# Design review of a minibinder against a Patescibacteria Nudix hydrolase domain protein

The target was a Nudix hydrolase domain-containing protein from the Patescibacteria group, possibly a single domain of it. The site comprised one helix and nearby loops, mixing acidic side chains, small hydrophobic residues and exposed backbone.

Target sequence: MAQFFNDDGELVHESVGVIVQNPQREILLFKRVKYPFLWTIPAGHRDIGEDPRLAATRELGEETAIVAEDELQELFVGEIRGDSCVGGVDIHFWYAYLYHVKEDIVPVIEAEEGTQWGWFAPQDIPLVTLPVRYLLSQTSVRKLL

The 63-residue minibinder faced this site mainly through its third and fourth helices.

Starting sequence: NYRRELARINSPELSRRIEAARASGRITDRQARLLLYFVEKARRGKISPRRLRIALRRAGVVD

Here is the predicted structure of the unmutated complex.
Amino acid sequence: MAQFFNDDGELVHESVGVIVQNPQREILLFKRVKYPFLWTIPAGHRDIGEDPRLAATRELGEETAIVAEDELQELFVGEIRGDSCVGGVDIHFWYAYLYHVKEDIVPVIEAEEGTQWGWFAPQDIPLVTLPVRYLLSQTSVRKLL
Amino acid sequence: NYRRELARINSPELSRRIEAARASGRITDRQARLLLYFVEKARRGKISPRRLRIALRRAGVVD
């Protein structure tokens, strides 16, 4: 997975994710089967040397079988702090994208990623992972949703 | 049927099918590049053969 040390010498892991939105402006979420047991978007780590948009497109295809016809729209780029794992403070540098589908699709989500999925309106968002909650709280993100 | 899936993703015919689908307009240039990228990842064990096959079928590249 891609990682780097920031200006403060902290180890940062690079993450990519895709908010998939349908014509009703609902977003695709699935319930994780591993900790944290919360709802999330198609996401994963960037491989070393991989373009972040390509990585996000790959993760979308891997997790849902959606082969994007259009370029993913940039939605957010930045550090997300407080997403701790074993051993302390953890920092992830996120490249988040938006992809519009023309109709509701049935995503093909592997059992080891999640077993529940759904389309959620902004007012009915279930309990989501920290990165997703942070993304959805950003004014710049909400303007595009 | 894992062995059959591995043989399929390692076959040079798969890249030709993707290119044929692009040339005929069945998939876009972007979709073709993405599928070729997925094939390369699958050949290196980074994507499961089953997930790749589902993506290929959804794109109409294979039955």

All structures and binding effects came from a computational model, and none was measured. Each mutant was made from, and compared with, the best design so far, called the baseline.

## Contacts along the target's helix and loops

F38Y/R51Q scored below the starting baseline. Phe38, on binder helix 3, had rested against target Arg58 and Gly61, while Arg51, on helix 4, had hydrogen-bonded to the backbone of target Glu62 and paired with Glu110. The mutant could not be placed reliably, so neither substitution's effect could be traced.

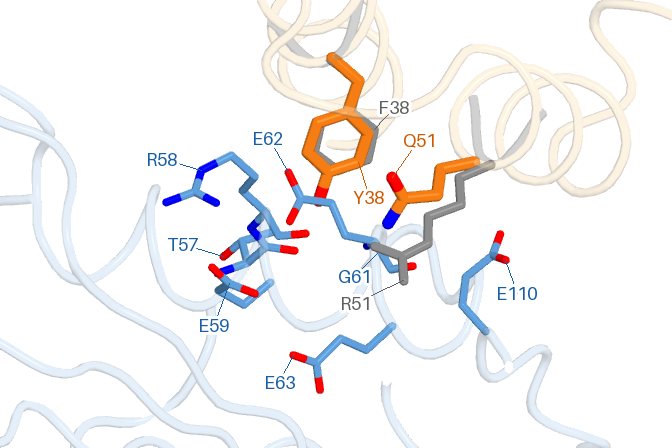
F38Y/R51Q is overlaid on the baseline pose near target Arg58, Glu62 and Glu110, with old side chains gray, new ones orange and target residues blue. The close-ups each come from a single predicted structure, whose polar contacts are dashed; the description keeps to bonds found in a majority of the models.

With Q31W/R51K, predicted affinity decreased. Gln31 on binder helix 3 had hydrogen-bonded to the backbone of target Val67. No dependable binding mode emerged; tryptophan may have been too bulky there, or lysine a poor stand-in for arginine.

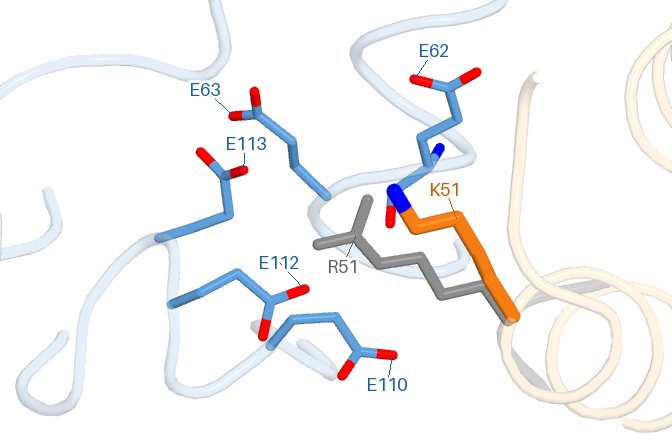
R51K is overlaid on the baseline pose beside target Glu62, Glu63 and Glu110.

F38G/R58V was expected to be a weaker binder, and its placement was uncertain. It removed both the Phe38 ring and binder Arg58, whose guanidinium had reached from helix 4 to the backbone of target Thr64, Ala65 and Val106. A valine side chain cannot make those hydrogen bonds.

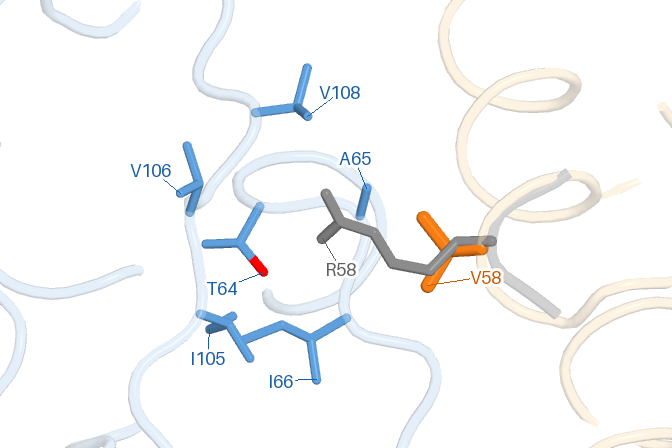
R58V is overlaid on the baseline pose near target Thr64, Ala65 and Val106.

F38Y/R51Y was predicted to be damaging. It added a hydroxyl beside the target helix and removed the charge facing target Glu110, but gave no trustworthy complex to show which mattered. The starting design remained the baseline.

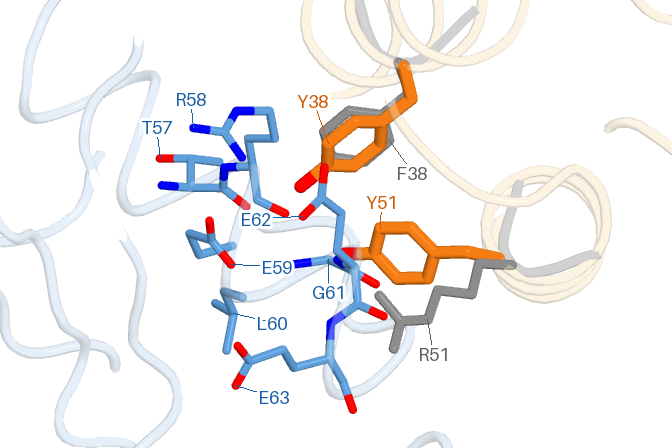
F38Y/R51Y is overlaid on the baseline pose along target Arg58, Gly61 and Glu62.

## The acidic flanks of the site

R30F/R58K scored above the baseline and replaced it. On binder helix 3, Arg30 had formed a salt bridge with target Glu71; Phe30 instead lay along the target loop from Ala68 to Glu71. Binder Lys58 kept the backbone bond to target Val106, lost those to Thor64 and Ala65, and touched Val108. Elsewhere, binder Thr28 gained a bond to the backbone of target Glu69, and binder Arg50 paired with target Glu110. Neither substitution could be credited alone.

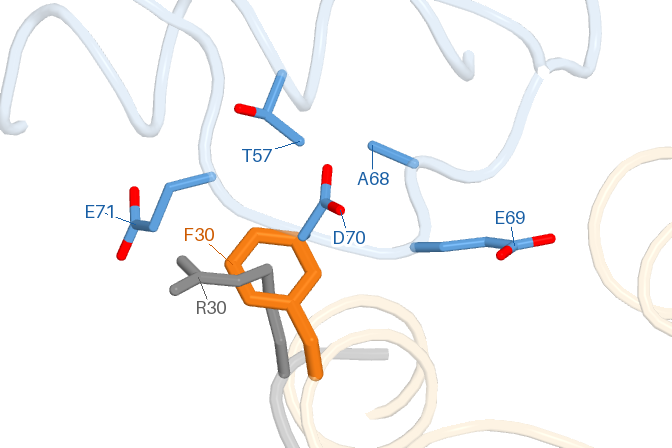
R30F is shown with target Thr57 and Ala68 through Glu71.

Predicted affinity increased with L34S/K41M, which was carried forward. Both positions lay on binder helix 3. Leu34 had contacted target Thr57 and Val67, whereas serine only grazed Thr57. Met41 gave up the lysine's salt bridges to target Asp47 and Glu50 but stayed against target Arg58. Relief of repulsion from that arginine may have contributed, as may new contacts of binder Thr28 with target Glu69 and binder Phe38 with target Thr57.

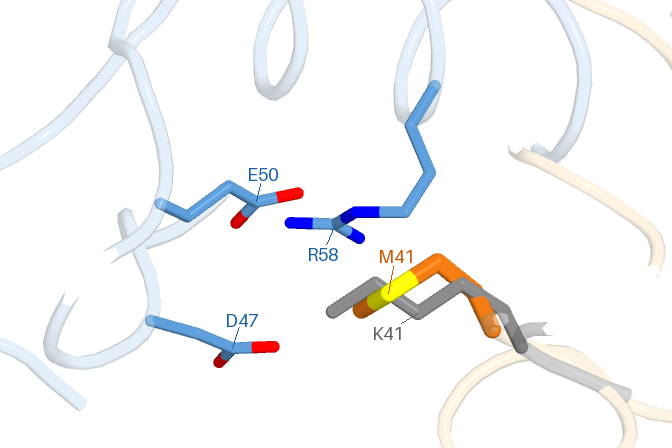
K41M is shown with target Asp47, Glu50 and Arg58.

M41R/A55L was expected to be a stronger binder and became the baseline. Binder Arg41 restored a positive charge beside target Arg58, so that repulsion was apparently not decisive, and formed salt bridges with target Asp47 and Glu62. On binder helix 4, Ala55 had scarcely reached target Val67, while leucine covered target Gly61 and Ala65, small residues that leave room for a larger neighbour. Either gain could have outweighed the packing lost elsewhere by binder Tyr37, Phe38 and Ile47.

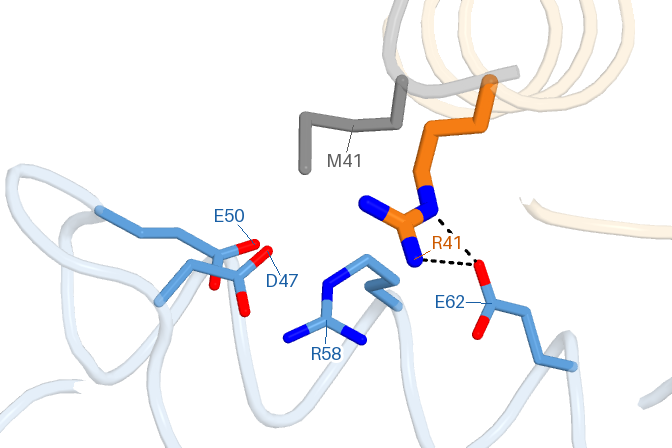
M41R is shown among target Asp47, Glu50, Arg58 and Glu62.

## The face of the target helix

Y37V/F38I scored below this baseline. Binder Tyr37 had hydrogen-bonded to target Glu50 and leaned on Leu54 and Arg58; valine reached only Leu54. Binder Ile38 retained contact with target Arg58 and Glu62 but not Gly61. The shorter, branched side chains probably spanned the helix less well than the rings.

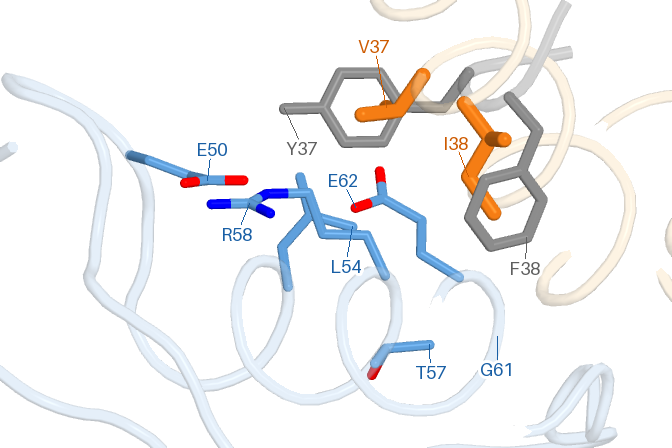
Y37V/F38I is shown with target Glu50, Leu54, Arg58 and Gly61.

For Y37L/R51K, predicted affinity decreased sharply. Binder Leu37 preserved the packing on target Leu54 and Arg58 but lost the hydrogen bond to Glu50. Binder Lys51 kept the arginine's salt bridge to target Glu110 and its backbone bond, by then to Val108. These modest changes did not explain the size of the drop.

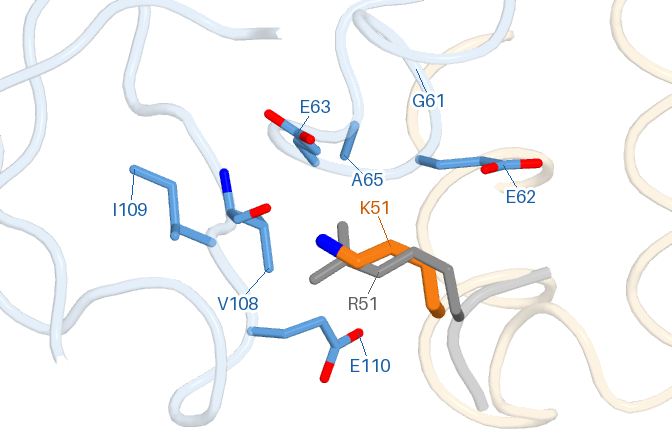
R51K is shown with target Glu62, Val108 and Glu110.

F38V/K58G was expected to be a much weaker binder. Binder Val38 only brushed target Arg58, where the ring had also covered Gly61 and Glu62. Binder Gly58 had no side chain to bond with target Val106, and binder Arg51 lost its bond to target Val108. The cost could have come from either binder helix.

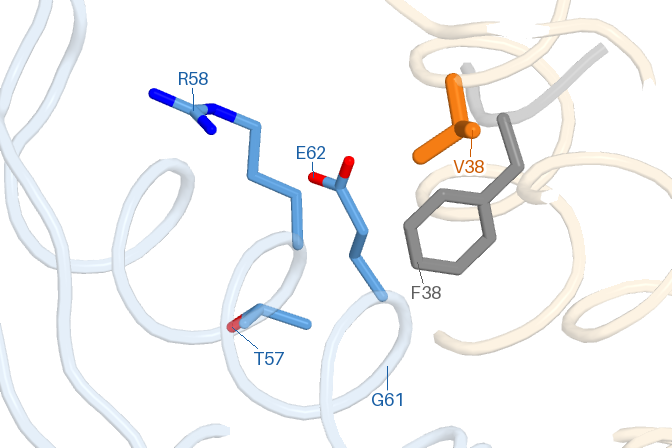
F38V is shown opposite target Arg58, Gly61 and Glu62.

L55N was predicted to be severely damaging. A polar amide replaced the binder leucine over target Gly61 and Ala65, and the mutant had no reliable docked position. This single substitution suggested that the patch needed a nonpolar partner, since burying an amide without hydrogen bonds is costly.

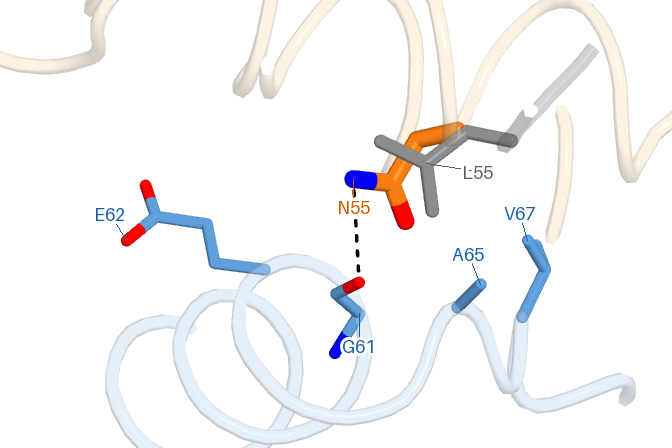
L55N is shown near target Gly61, Ala65 and Val67.

## The loops beyond the target helix

R51E scored far below the baseline. Binder Arg51 had engaged target Glu110 and the Val108 backbone. The mutant's placement was unresolved, but glutamate cannot donate that backbone bond and would probably be repelled by the surrounding acids.

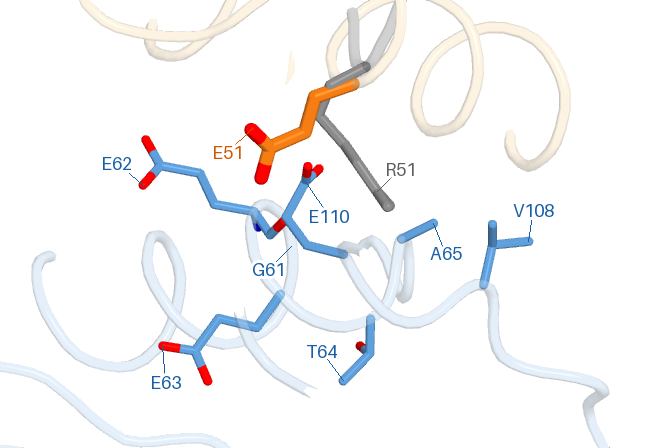
R51E is overlaid on the baseline pose near target Glu62, Val108 and Glu110.

F30A was predicted to be tolerated, scoring about level with the baseline, which kept Phe30. The ring had touched target Thr57 and Ala68 through Glu71, whereas alanine touched only Asp70. A new salt bridge from binder Arg33 to target Glu71 may have compensated, or the ring contributed less than its footprint implied.

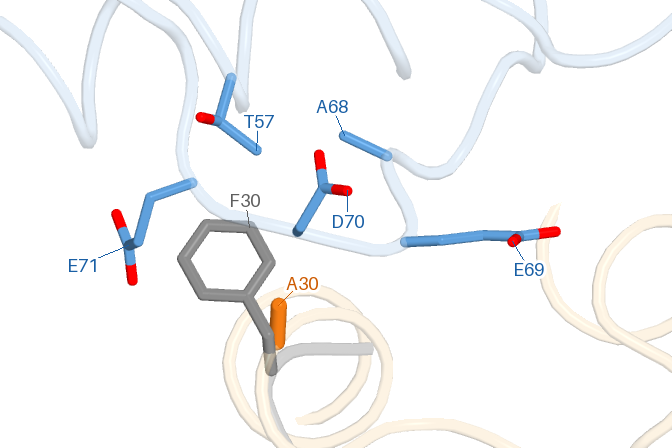
F30A is shown with target Thr57 and Ala68 through Glu71.

A59Y was predicted to be advantageous and entered the baseline. On binder helix 4, Ala59 had hardly met target Val67. Tyrosine packed against it and hydrogen-bonded to the backbone of target Ala65 and Val67, although binder Leu35 lost its own contact with that valine. A ring tipped with a hydroxyl plausibly suited a loop offering both hydrophobic surface and exposed backbone.

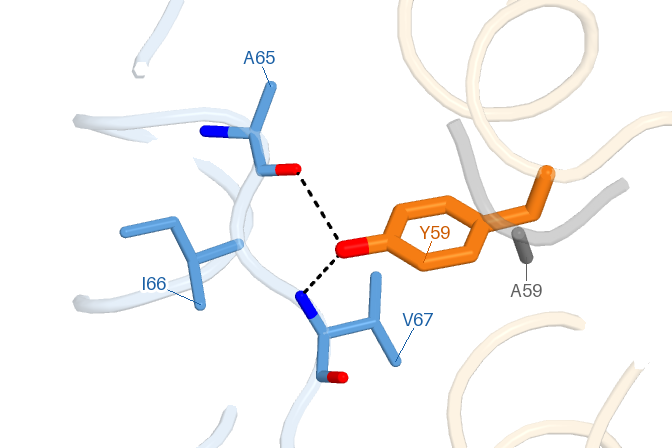
A59Y is shown with target Ala65, Ile66 and Val67.

S34V/K58R left predicted affinity essentially unchanged and was not kept. Binder Val34 settled against target Thr57 and Val67, which serine had only skimmed. Binder Arg58 added a backbone bond to target Ala65 while retaining the one to Val106. The extra contacts brought no evident net benefit.

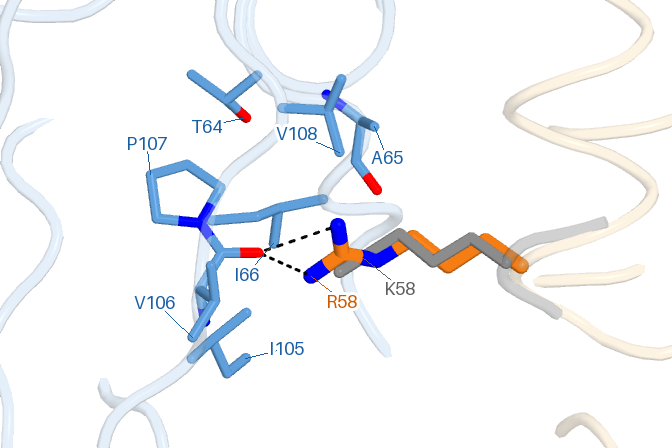
K58R is shown with target Ala65, Val106 and Val108.

With I47V/R51H, predicted affinity decreased steeply. Ile47, in a binder loop, had touched target Glu62. Binder Arg51 had bonded to the backbone of target Glu62, Glu63 and Val108 while pairing with Glu110. No convincing complex was obtained. Histidine, shorter and mostly neutral, probably could not sustain that network, though the smaller valine may also have contributed.

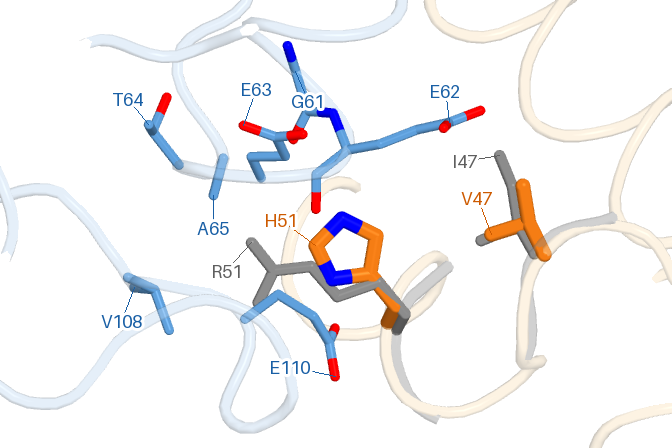
I47V/R51H is overlaid on the baseline pose near target Glu62, Glu63, Val108 and Glu110.

## The interface as a whole

The best design was the A59Y mutant, which differed from the start by R30F/L34S/K41R/A55L/R58K/A59Y. It was expected to be a much stronger binder than the starting design, and its interface was modelled with confidence.

Final sequence: NYRRELARINSPELSRRIEAARASGRITDFQARSLLYFVERARRGKISPRRLRILLRKYGVVD

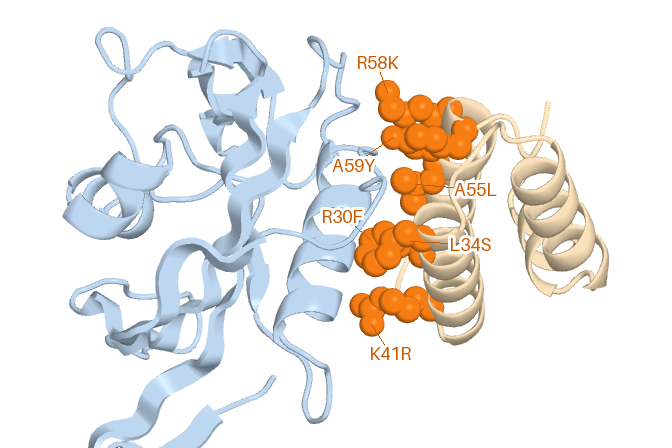
The final complex is shown with the target pale blue, the binder pale orange and side chains that differ from the start as orange spheres.

The predictions favored a binder that covered the target helix with nonpolar side chains and hydrogen-bonded to the backbone around it. Single substitutions gave the clearest evidence, on binder helix 4: Arg51 facing target Glu110 and nearby backbone, hydrophobic Leu55 over target Gly61 and Ala65, and Tyr59 against target Val67. Paired substitutions supported, less directly, aromatic Tyr37 and Phe38 on binder helix 3, Gln31 at the target Val67 backbone, and Arg41 between target Asp47 and Glu62.

The predictions were more permissive at binder position 30 (phenylalanine or alanine) and, when changed together, at 34 (serine or valine) and 58 (lysine or arginine). They argued against an acid at 51 and a polar amide at 55. Every mutant that replaced binder Tyr37, Phe38 or Arg51, or put a short, uncharged residue at 58, also scored below its baseline, though nearly all of these carried two substitutions.